The target is a bacterial methylated-DNA--[protein]-cysteine S-methyltransferase, a DNA repair protein, or possibly one domain of it. The binder is a nanobody of 113 residues, and at the outset it has no reliably predicted position on the target. Nothing here was tested at the bench: every structure and every effect on binding comes from a model.

Target sequence: MQKPYSERPITSFQKRVAEAVKKIPRGETRTYQDVAEMIGQPFACRAVGNALNKNRNPNVPCHRVIRSDGSLGGYGMGGAEQKRRRLKEEGVDI

Starting nanobody: EVQLVESGGGVVQPGGSLRLSCVASRISIRNGIFAWYRQTPGNQRDWLATIMDSGSAGYADSVKGRFTVSRDNAKNTVYLQMNSLRPEDTALYYCRDIINNYWGQGTLVTVSS

Predicted starting complex, target first:
Amino acid sequence: MQKPYSERPITSFQKRVAEAVKKIPRGETRTYQDVAEMIGQPFACRAVGNALNKNRNPNVPCHRVIRSDGSLGGYGMGGAEQKRRRLKEEGVDI
Amino acid sequence: EVQLVESGGGVVQPGGSLRLSCVASRISIRNGIFAWYRQTPGNQRDWLATIMDSGSAGYADSVKGRFTVSRDNAKNTVYLQMNSLRPEDTALYYCRDIINNYWGQGTLVTVSS
């Protein structure tokens, strides 16, 4: 029996990204490059972004990951405006 | 207040080895993710290696096979074993707690004949 797309197994890479991002404290941000370095794959910054945009687990705080220039980047659970709102709720000046 | 203190730097001949230590205080390293970086004057810090809380590690191509990152949770210490050192490895070496964004002061490594 095939599972719905939302229940498909996530890749080992996606798991590592999610576990690293879960460790980012509330009210703080890290860059996509920081996350790539957390998982020991510094050239994977774009792949980190793709993995976070695909995330639908609300326990993974993808909104805390931003670009190195301070701009928001994407957010798979409502886009940049929802990302900005969640960051403001956490006290991030963005 | 959390501190990361690097030590073990020094002067070594090409082909030599050094072991750097990064001792954490006021936090446990057990659930942390730590990385080593190096910096030469006028340049940004370059990532070298990461050690995850699981014990898994990743390395920059420039040091892969020569450097080994490790952790000893009981001593609250992260290590960087540096072998087959070259003059281009001369730099200030930093330890970072990536999760909490703390940096050490750095320890200087000079590779010179």
């Amino acid at each position: 029996m095939q599972k719905p797309y939302s229940e498909r197994p996530i890749t080992s890479f996606q798991k590592r990204v999610a576990e690293a991002v879960k460790k980012i404290p509330r009210g703080e941000t890290r860059t996509y490059q920081d996350v790539a370095e957390m998982i020991g794959q510094p050239f994977a910054c774009r792949a980190v972004g793709n993995a976070l945009n695909k995330n639908r687990n609300p326990n993974v705080p993808c909104h805390r990951v931003i670009r190195s220039d301070g701009s928001l980047g994407g957010y798979g659970m409502g886009g940049a405006e929802q990302k900005r709102r969640r960051l403001k709720e956490e006290g991030v000046d963005i | 207040e959390v501190q990361l203190v690097e030590s073990g730097g020094g002067v070594v001949q090409p082909g030599g080895s050094l072991r750097l230590s990064c001792v954490a205080s006021r936090i446990s390293i057990r659930n942390g993710i730590f990385a080593w970086y190096r910096q030469t004057p006028g340049n940004q810090r370059d990532w070298l290696a990461t050690i995850m809380d699981s014990g898994s590690a990743g390395y920059a191509d420039s040091v892969k096979g020569r450097f080994t990152v490790s952790r000893d949770n009981a001593k609250n210490t992260v290590y960087l074993q540096m072998n087959s050192l070259r003059p281009e490895d001369t730099a200030l070496y930093y330890c970072r707690d990536i999760i909490n964004n703390y940096w050490g002061q750095g320890t200087l490594v000079t590779v010179s004949s």

Residues are numbered sequentially along each chain, not by an antibody scheme. Each mutant carries one swap in the binder and is compared with the template, the best design so far.

What happens if CDR2 takes on a large aromatic ring, with M52->W?

Result: The modelled interface deteriorates. Tryptophan is bulkier and stiffer than methionine, but neither version has a dependable pose, so no particular contact can be blamed. The starting design remains the template.

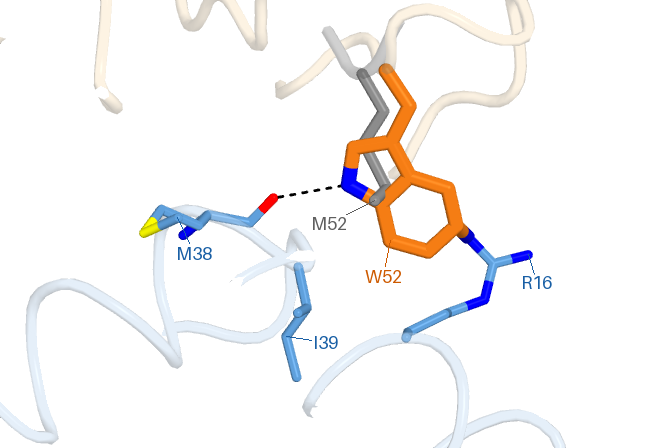
M52->W is shown near target R16, M38 and I39, with the old side chain in gray, the new one in orange and target residues in blue. Dashes in these pictures mark polar contacts in a single prediction; some don't hold up in repeat predictions, and the text doesn't count them.

How does the design respond to Y59->F, also in CDR2?

Result: This mutant scores below the template. The swap keeps the ring and removes its hydroxyl. With the binder's placement uncertain before and after, we cannot say whether that hydroxyl had a partner on the target.

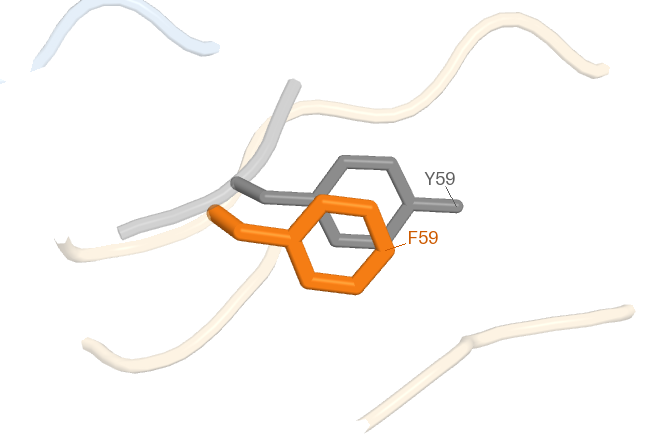
The binder's Y59->F swap is shown, with no target residue close enough to be drawn.

What about R96->M, which removes a positive charge from CDR3?

Result: The swap is computed to be unfavorable. Methionine keeps much of arginine's length but cannot form a salt bridge. Neither design docks convincingly, so any lost pairing is conjecture, and R96 stays.

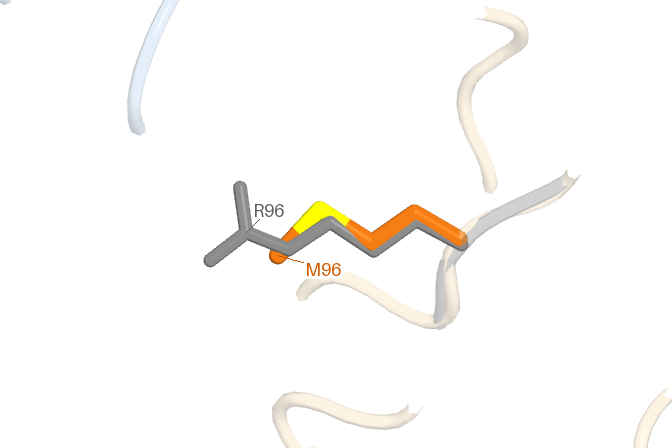
R96->M is shown with the old binder laid onto the new pose and no target residue within drawing range.

Does the shape of a CDR3 side chain matter, as in I99->L?

Result: Predicted affinity is lower. Leucine is as large and as hydrophobic as isoleucine, but branches one carbon farther from the backbone. Both poses are too uncertain to connect that difference to the outcome.

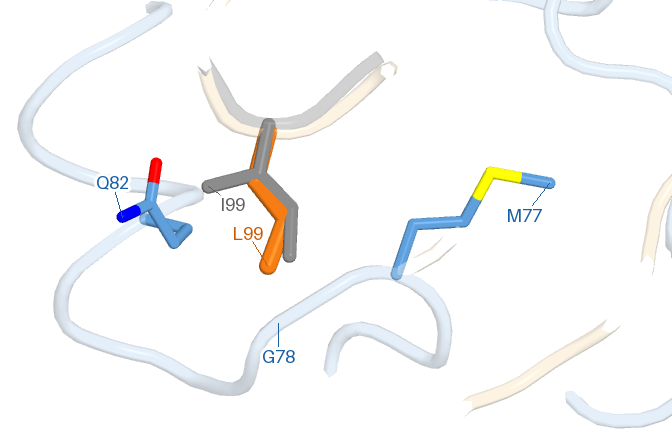
I99->L appears beside target M77, G78 and Q82, with the old binder overlaid on the new pose.

And if the same position becomes unbranched, with I99->M?

Result: Again the mutant scores below the template. Methionine offers a longer, more flexible hydrophobic chain, yet the binder still finds no definite site. Isoleucine is retained, with no contact to explain the preference.

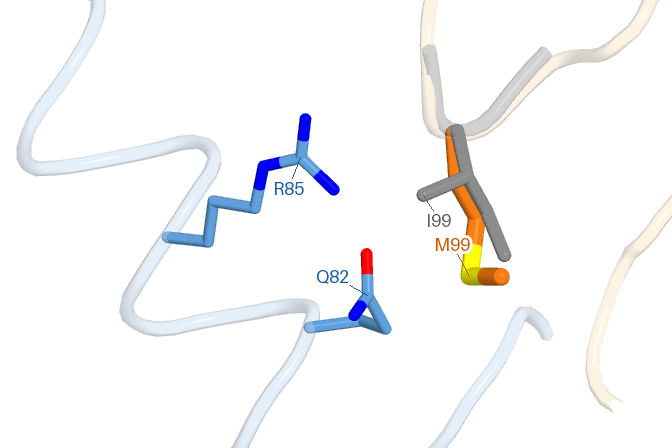
I99->M appears beside target Q82 and R85, with the old binder overlaid on the new pose.

What does a negative charge do next door, with N100->D?

Result: The computed interface deteriorates. Aspartate has nearly the shape of asparagine, but its side chain no longer donates hydrogen bonds. Placement is unresolved for both designs, leaving the cause open.

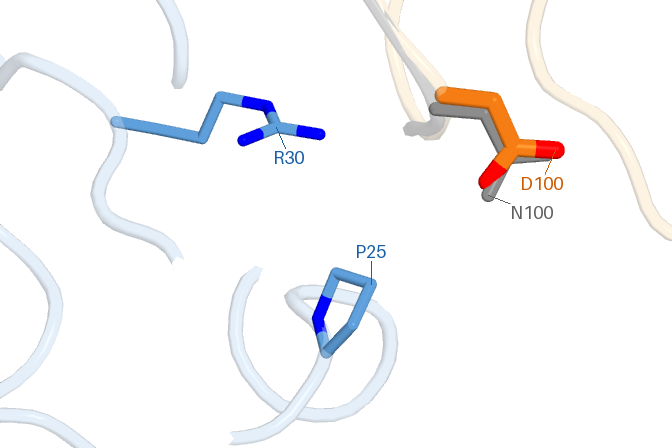
The binder's N100->D swap is shown with target P25 and R30.

How does N101->T, one step farther along CDR3, compare?

Result: It is computed to be unfavorable. Threonine is still polar, though shorter and branched near the backbone. There is no trustworthy pose to interpret on either side of the swap, and the template is unchanged.

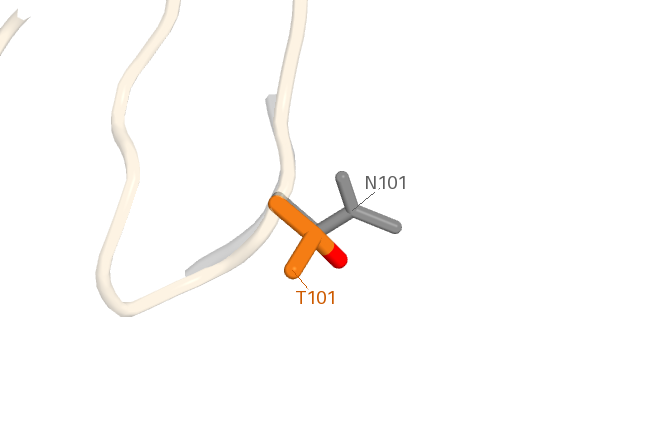
N101->T is shown with the old binder laid onto the new pose and no target residue near enough to draw.

What follows from an aromatic side chain in CDR1, with I33->Y?

Result: The modelled interface improves. The isoleucine design had no settled position, whereas Y33 now rests against target A20, K23 and M38. A broad ring can cover a methyl group, the hydrocarbon stem of a lysine and a methionine together, which plausibly anchors the binder. This mutant becomes the template.

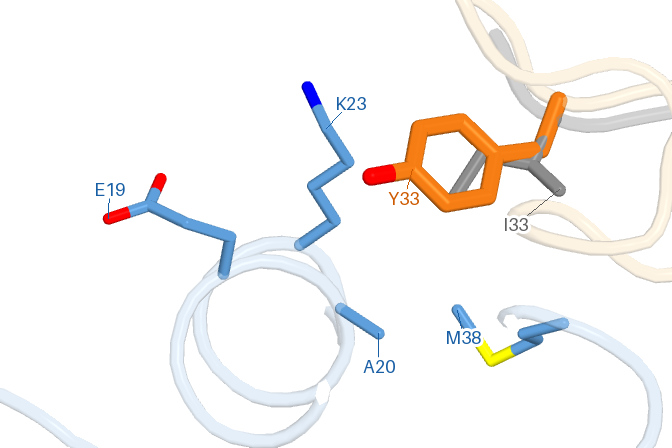
The binder's I33->Y swap is shown among target E19, A20, K23 and M38.

With Y33 in place, how does M52->W fare?

Result: Predicted affinity is far lower. In the template, M52 only grazes target M38 and I39; with tryptophan, the model can no longer place the binder reliably. Perhaps the rigid ring cannot be accommodated in this particular arrangement. The swap is dropped.

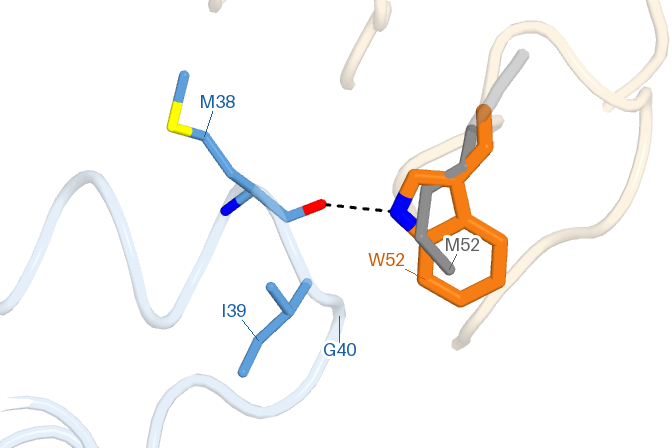
M52->W is shown on the Y33 template, beside target M38, I39 and G40.

What would a ring do in CDR3, with N101->Y?

Result: The mutant scores far below the template. N101 makes only glancing contact with target R30, and the tyrosine version loses the defined pose. Tyrosine can stack against arginine in principle, but its bulk may not suit this spot.

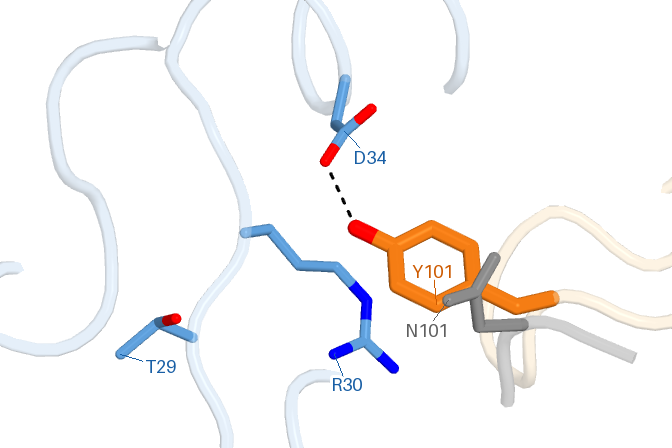
The binder's N101->Y swap is shown with target T29, R30 and D34.

Suppose we add a long, positive side chain, with N100->R?

Result: Predicted affinity is essentially unchanged. N100 brushes target P25 and R30, while the arginine brushes only R30. Two positive charges might be expected to repel, but a flexible side chain at the rim may simply turn toward solvent. The template keeps N100.

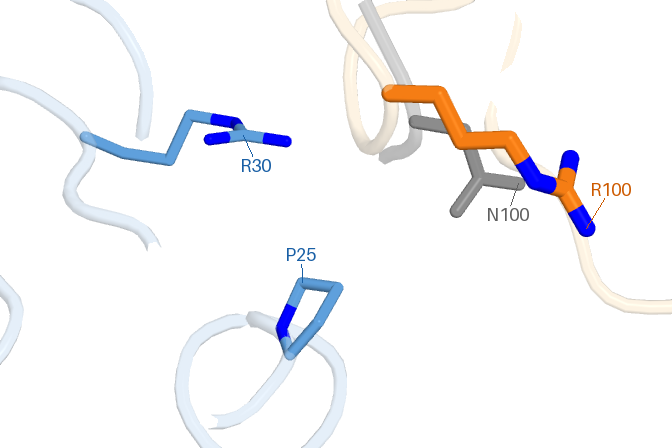
The binder's N100->R swap is shown near target P25 and R30.

What if position 33 is made small and aliphatic, with Y33->V?

Result: The modelled interface deteriorates sharply. Tyrosine lay against target A20, K23 and M38, and with valine the binder has no clear placement. Valine thus resembles the original isoleucine, suggesting that hydrophobicity alone is insufficient and that the ring's reach or flat face matters.

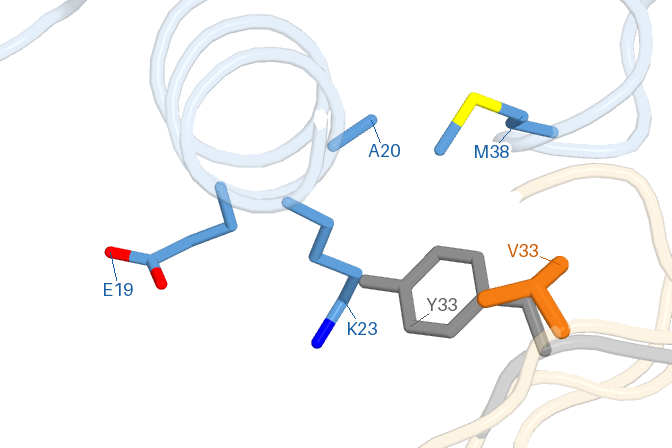
The binder's Y33->V swap is shown among target E19, A20, K23 and M38.

How does N100->D behave on the Y33 template?

Result: It is computed to be strongly unfavorable. The light contacts of N100 with target P25 and R30 give way to an uncertain pose. Simple charge pairing with R30 would predict the opposite, and the contacts do not explain why arginine is tolerated here while aspartate is not.

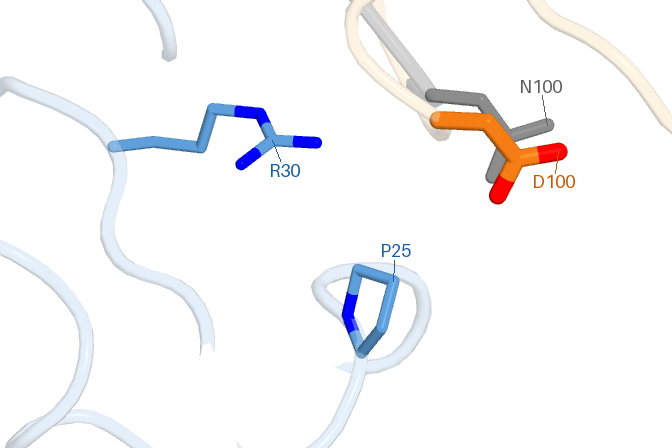
N100->D is shown on the Y33 template, near target P25 and R30.

And the same chemical change one residue along, N101->D?

Result: This mutant scores about level with the template. Like asparagine, aspartate just reaches target R30, and it forms no salt bridge. Since threonine and tyrosine both scored lower, asparagine's shape may count for more here than charge. N101 is kept.

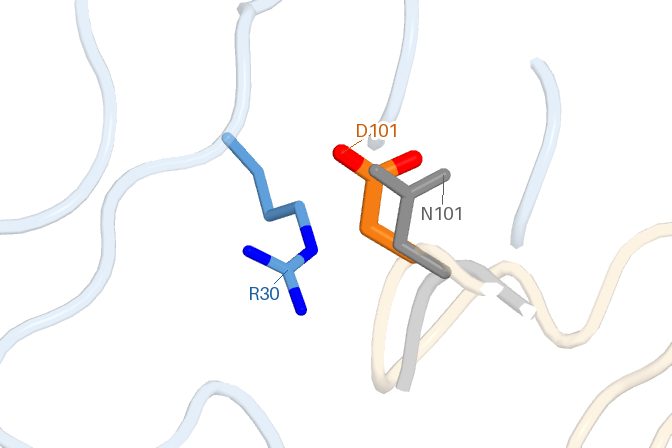
The binder's N101->D swap is shown next to target R30.

What does neutralizing an acid in CDR2 do, with D53->N?

Result: Predicted affinity is much lower. D53 forms a salt bridge with target K23, and the asparagine mutant has no dependable pose. Because the two side chains are so similar in size, the charge is the likely reason, perhaps securing the tip of the lysine that Y33 lies against.

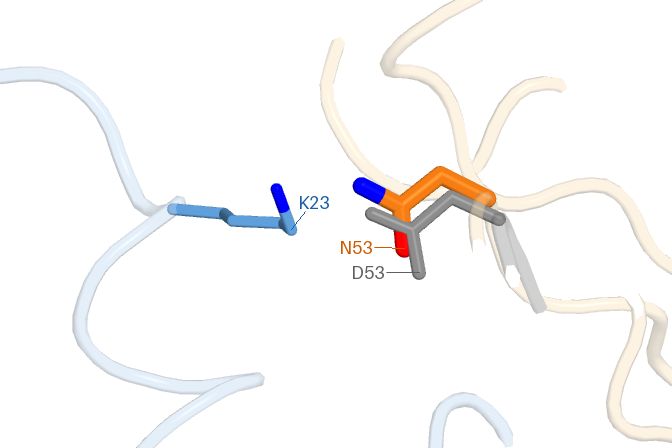
The binder's D53->N swap is shown next to target K23.

What comes of exchanging a polar group for a hydrophobic one in CDR2, with T50->I?

Result: The modelled interface improves greatly. T50 hydrogen-bonded to the backbone of target E37 and packed against M38. Isoleucine gives up that bond and keeps the M38 contact, while the backbone of binder I98 gains a hydrogen bond to target R30. A better hydrophobic fit on the methionine, with a small reseating of the binder, probably outweighs the lost bond. The template now carries Y33 and I50.

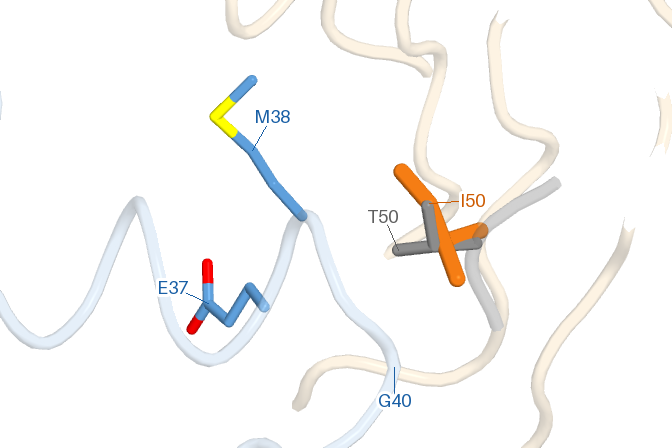
The binder's T50->I swap is shown with target E37, M38 and G40.

What happens when CDR3 receives an acid through I99->D?

Result: The swap is computed to be highly unfavorable. I99 packs against target K23, and its backbone hydrogen-bonds to R30; with aspartate, the pose becomes uncertain. Despite those positive neighbors, the position seems to need a nonpolar surface against the lysine's stem. Leucine and methionine also scored lower, albeit without a settled pose, so isoleucine's shape may matter too.

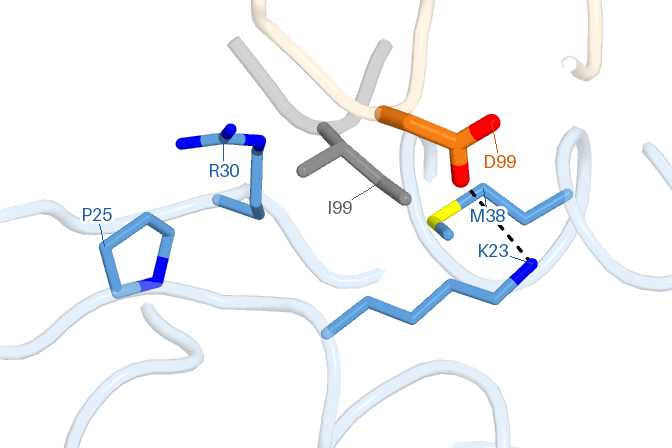
The binder's I99->D swap is shown among target K23, P25, R30 and M38.

On the template carrying Y33 and I50, what does M52->W do?

Result: Predicted affinity is higher, and the swap is carried forward. M52 packed against target I39; tryptophan packs against I39 and G40 and hydrogen-bonds to the backbone of M38, as its ring NH allows. This swap was unfavorable twice before, and the only difference from the previous attempt is I50. We can infer that I50 seats the binder so that the ring fits.

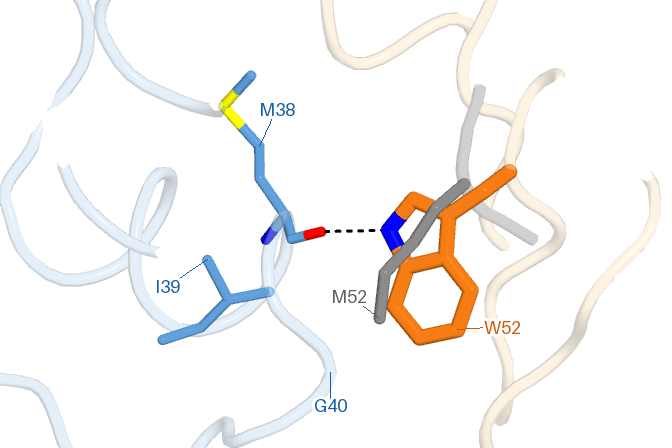
M52->W is shown on the Y33 and I50 template, beside target M38, I39 and G40.

The best design overall therefore combines I33->Y, T50->I and M52->W. It scores far above the starting nanobody, and its interface is predicted with confidence.

Final nanobody: EVQLVESGGGVVQPGGSLRLSCVASRISIRNGYFAWYRQTPGNQRDWLAIIWDSGSAGYADSVKGRFTVSRDNAKNTVYLQMNSLRPEDTALYYCRDIINNYWGQGTLVTVSS

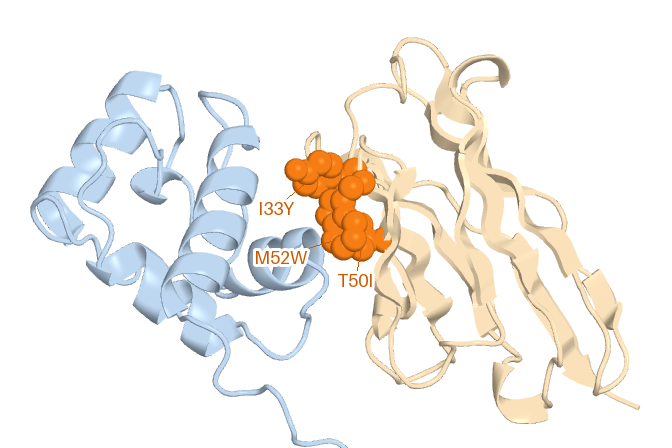
The whole final complex is shown with the target in pale blue, the binder in pale orange and the side chains that differ from the start as orange spheres.

So what does this target want from a binder? The modelled site spans helical residues K23, D34, E37, M38 and I39 and loop residues P25, R30, G40 and P42. The predictions favor surrounding target M38 with well-fitted, largely nonpolar side chains: tyrosine at binder position 33, isoleucine at 50 and 98, and tryptophan at 52, the last only with I50 present. Target K23 suits packing from binder Y33 and I99, and an acid at 53 also appears important, although its salt bridge is seen in an earlier template and is not among the final contacts.

On the polar side, binder R96 forms salt bridges with target D34 and E37, while the backbones of binder I98 and I99 hydrogen-bond to target R30, against which N101 packs. The framework takes part too: binder Y37 hydrogen-bonds to target E37, and W47 covers E37, G40 and P42. The side chains at 37, 47 and 98 were never varied, so their roles rest on the modelled structure alone.

The predictions disfavor a small aliphatic residue at binder position 33, a neutral amide at 53, aspartate at 99 or 100, and a bulky ring at 101. They show no benefit from adding an acid merely because the target has a positive charge nearby, and they favor retesting a rejected swap once its neighbors have changed.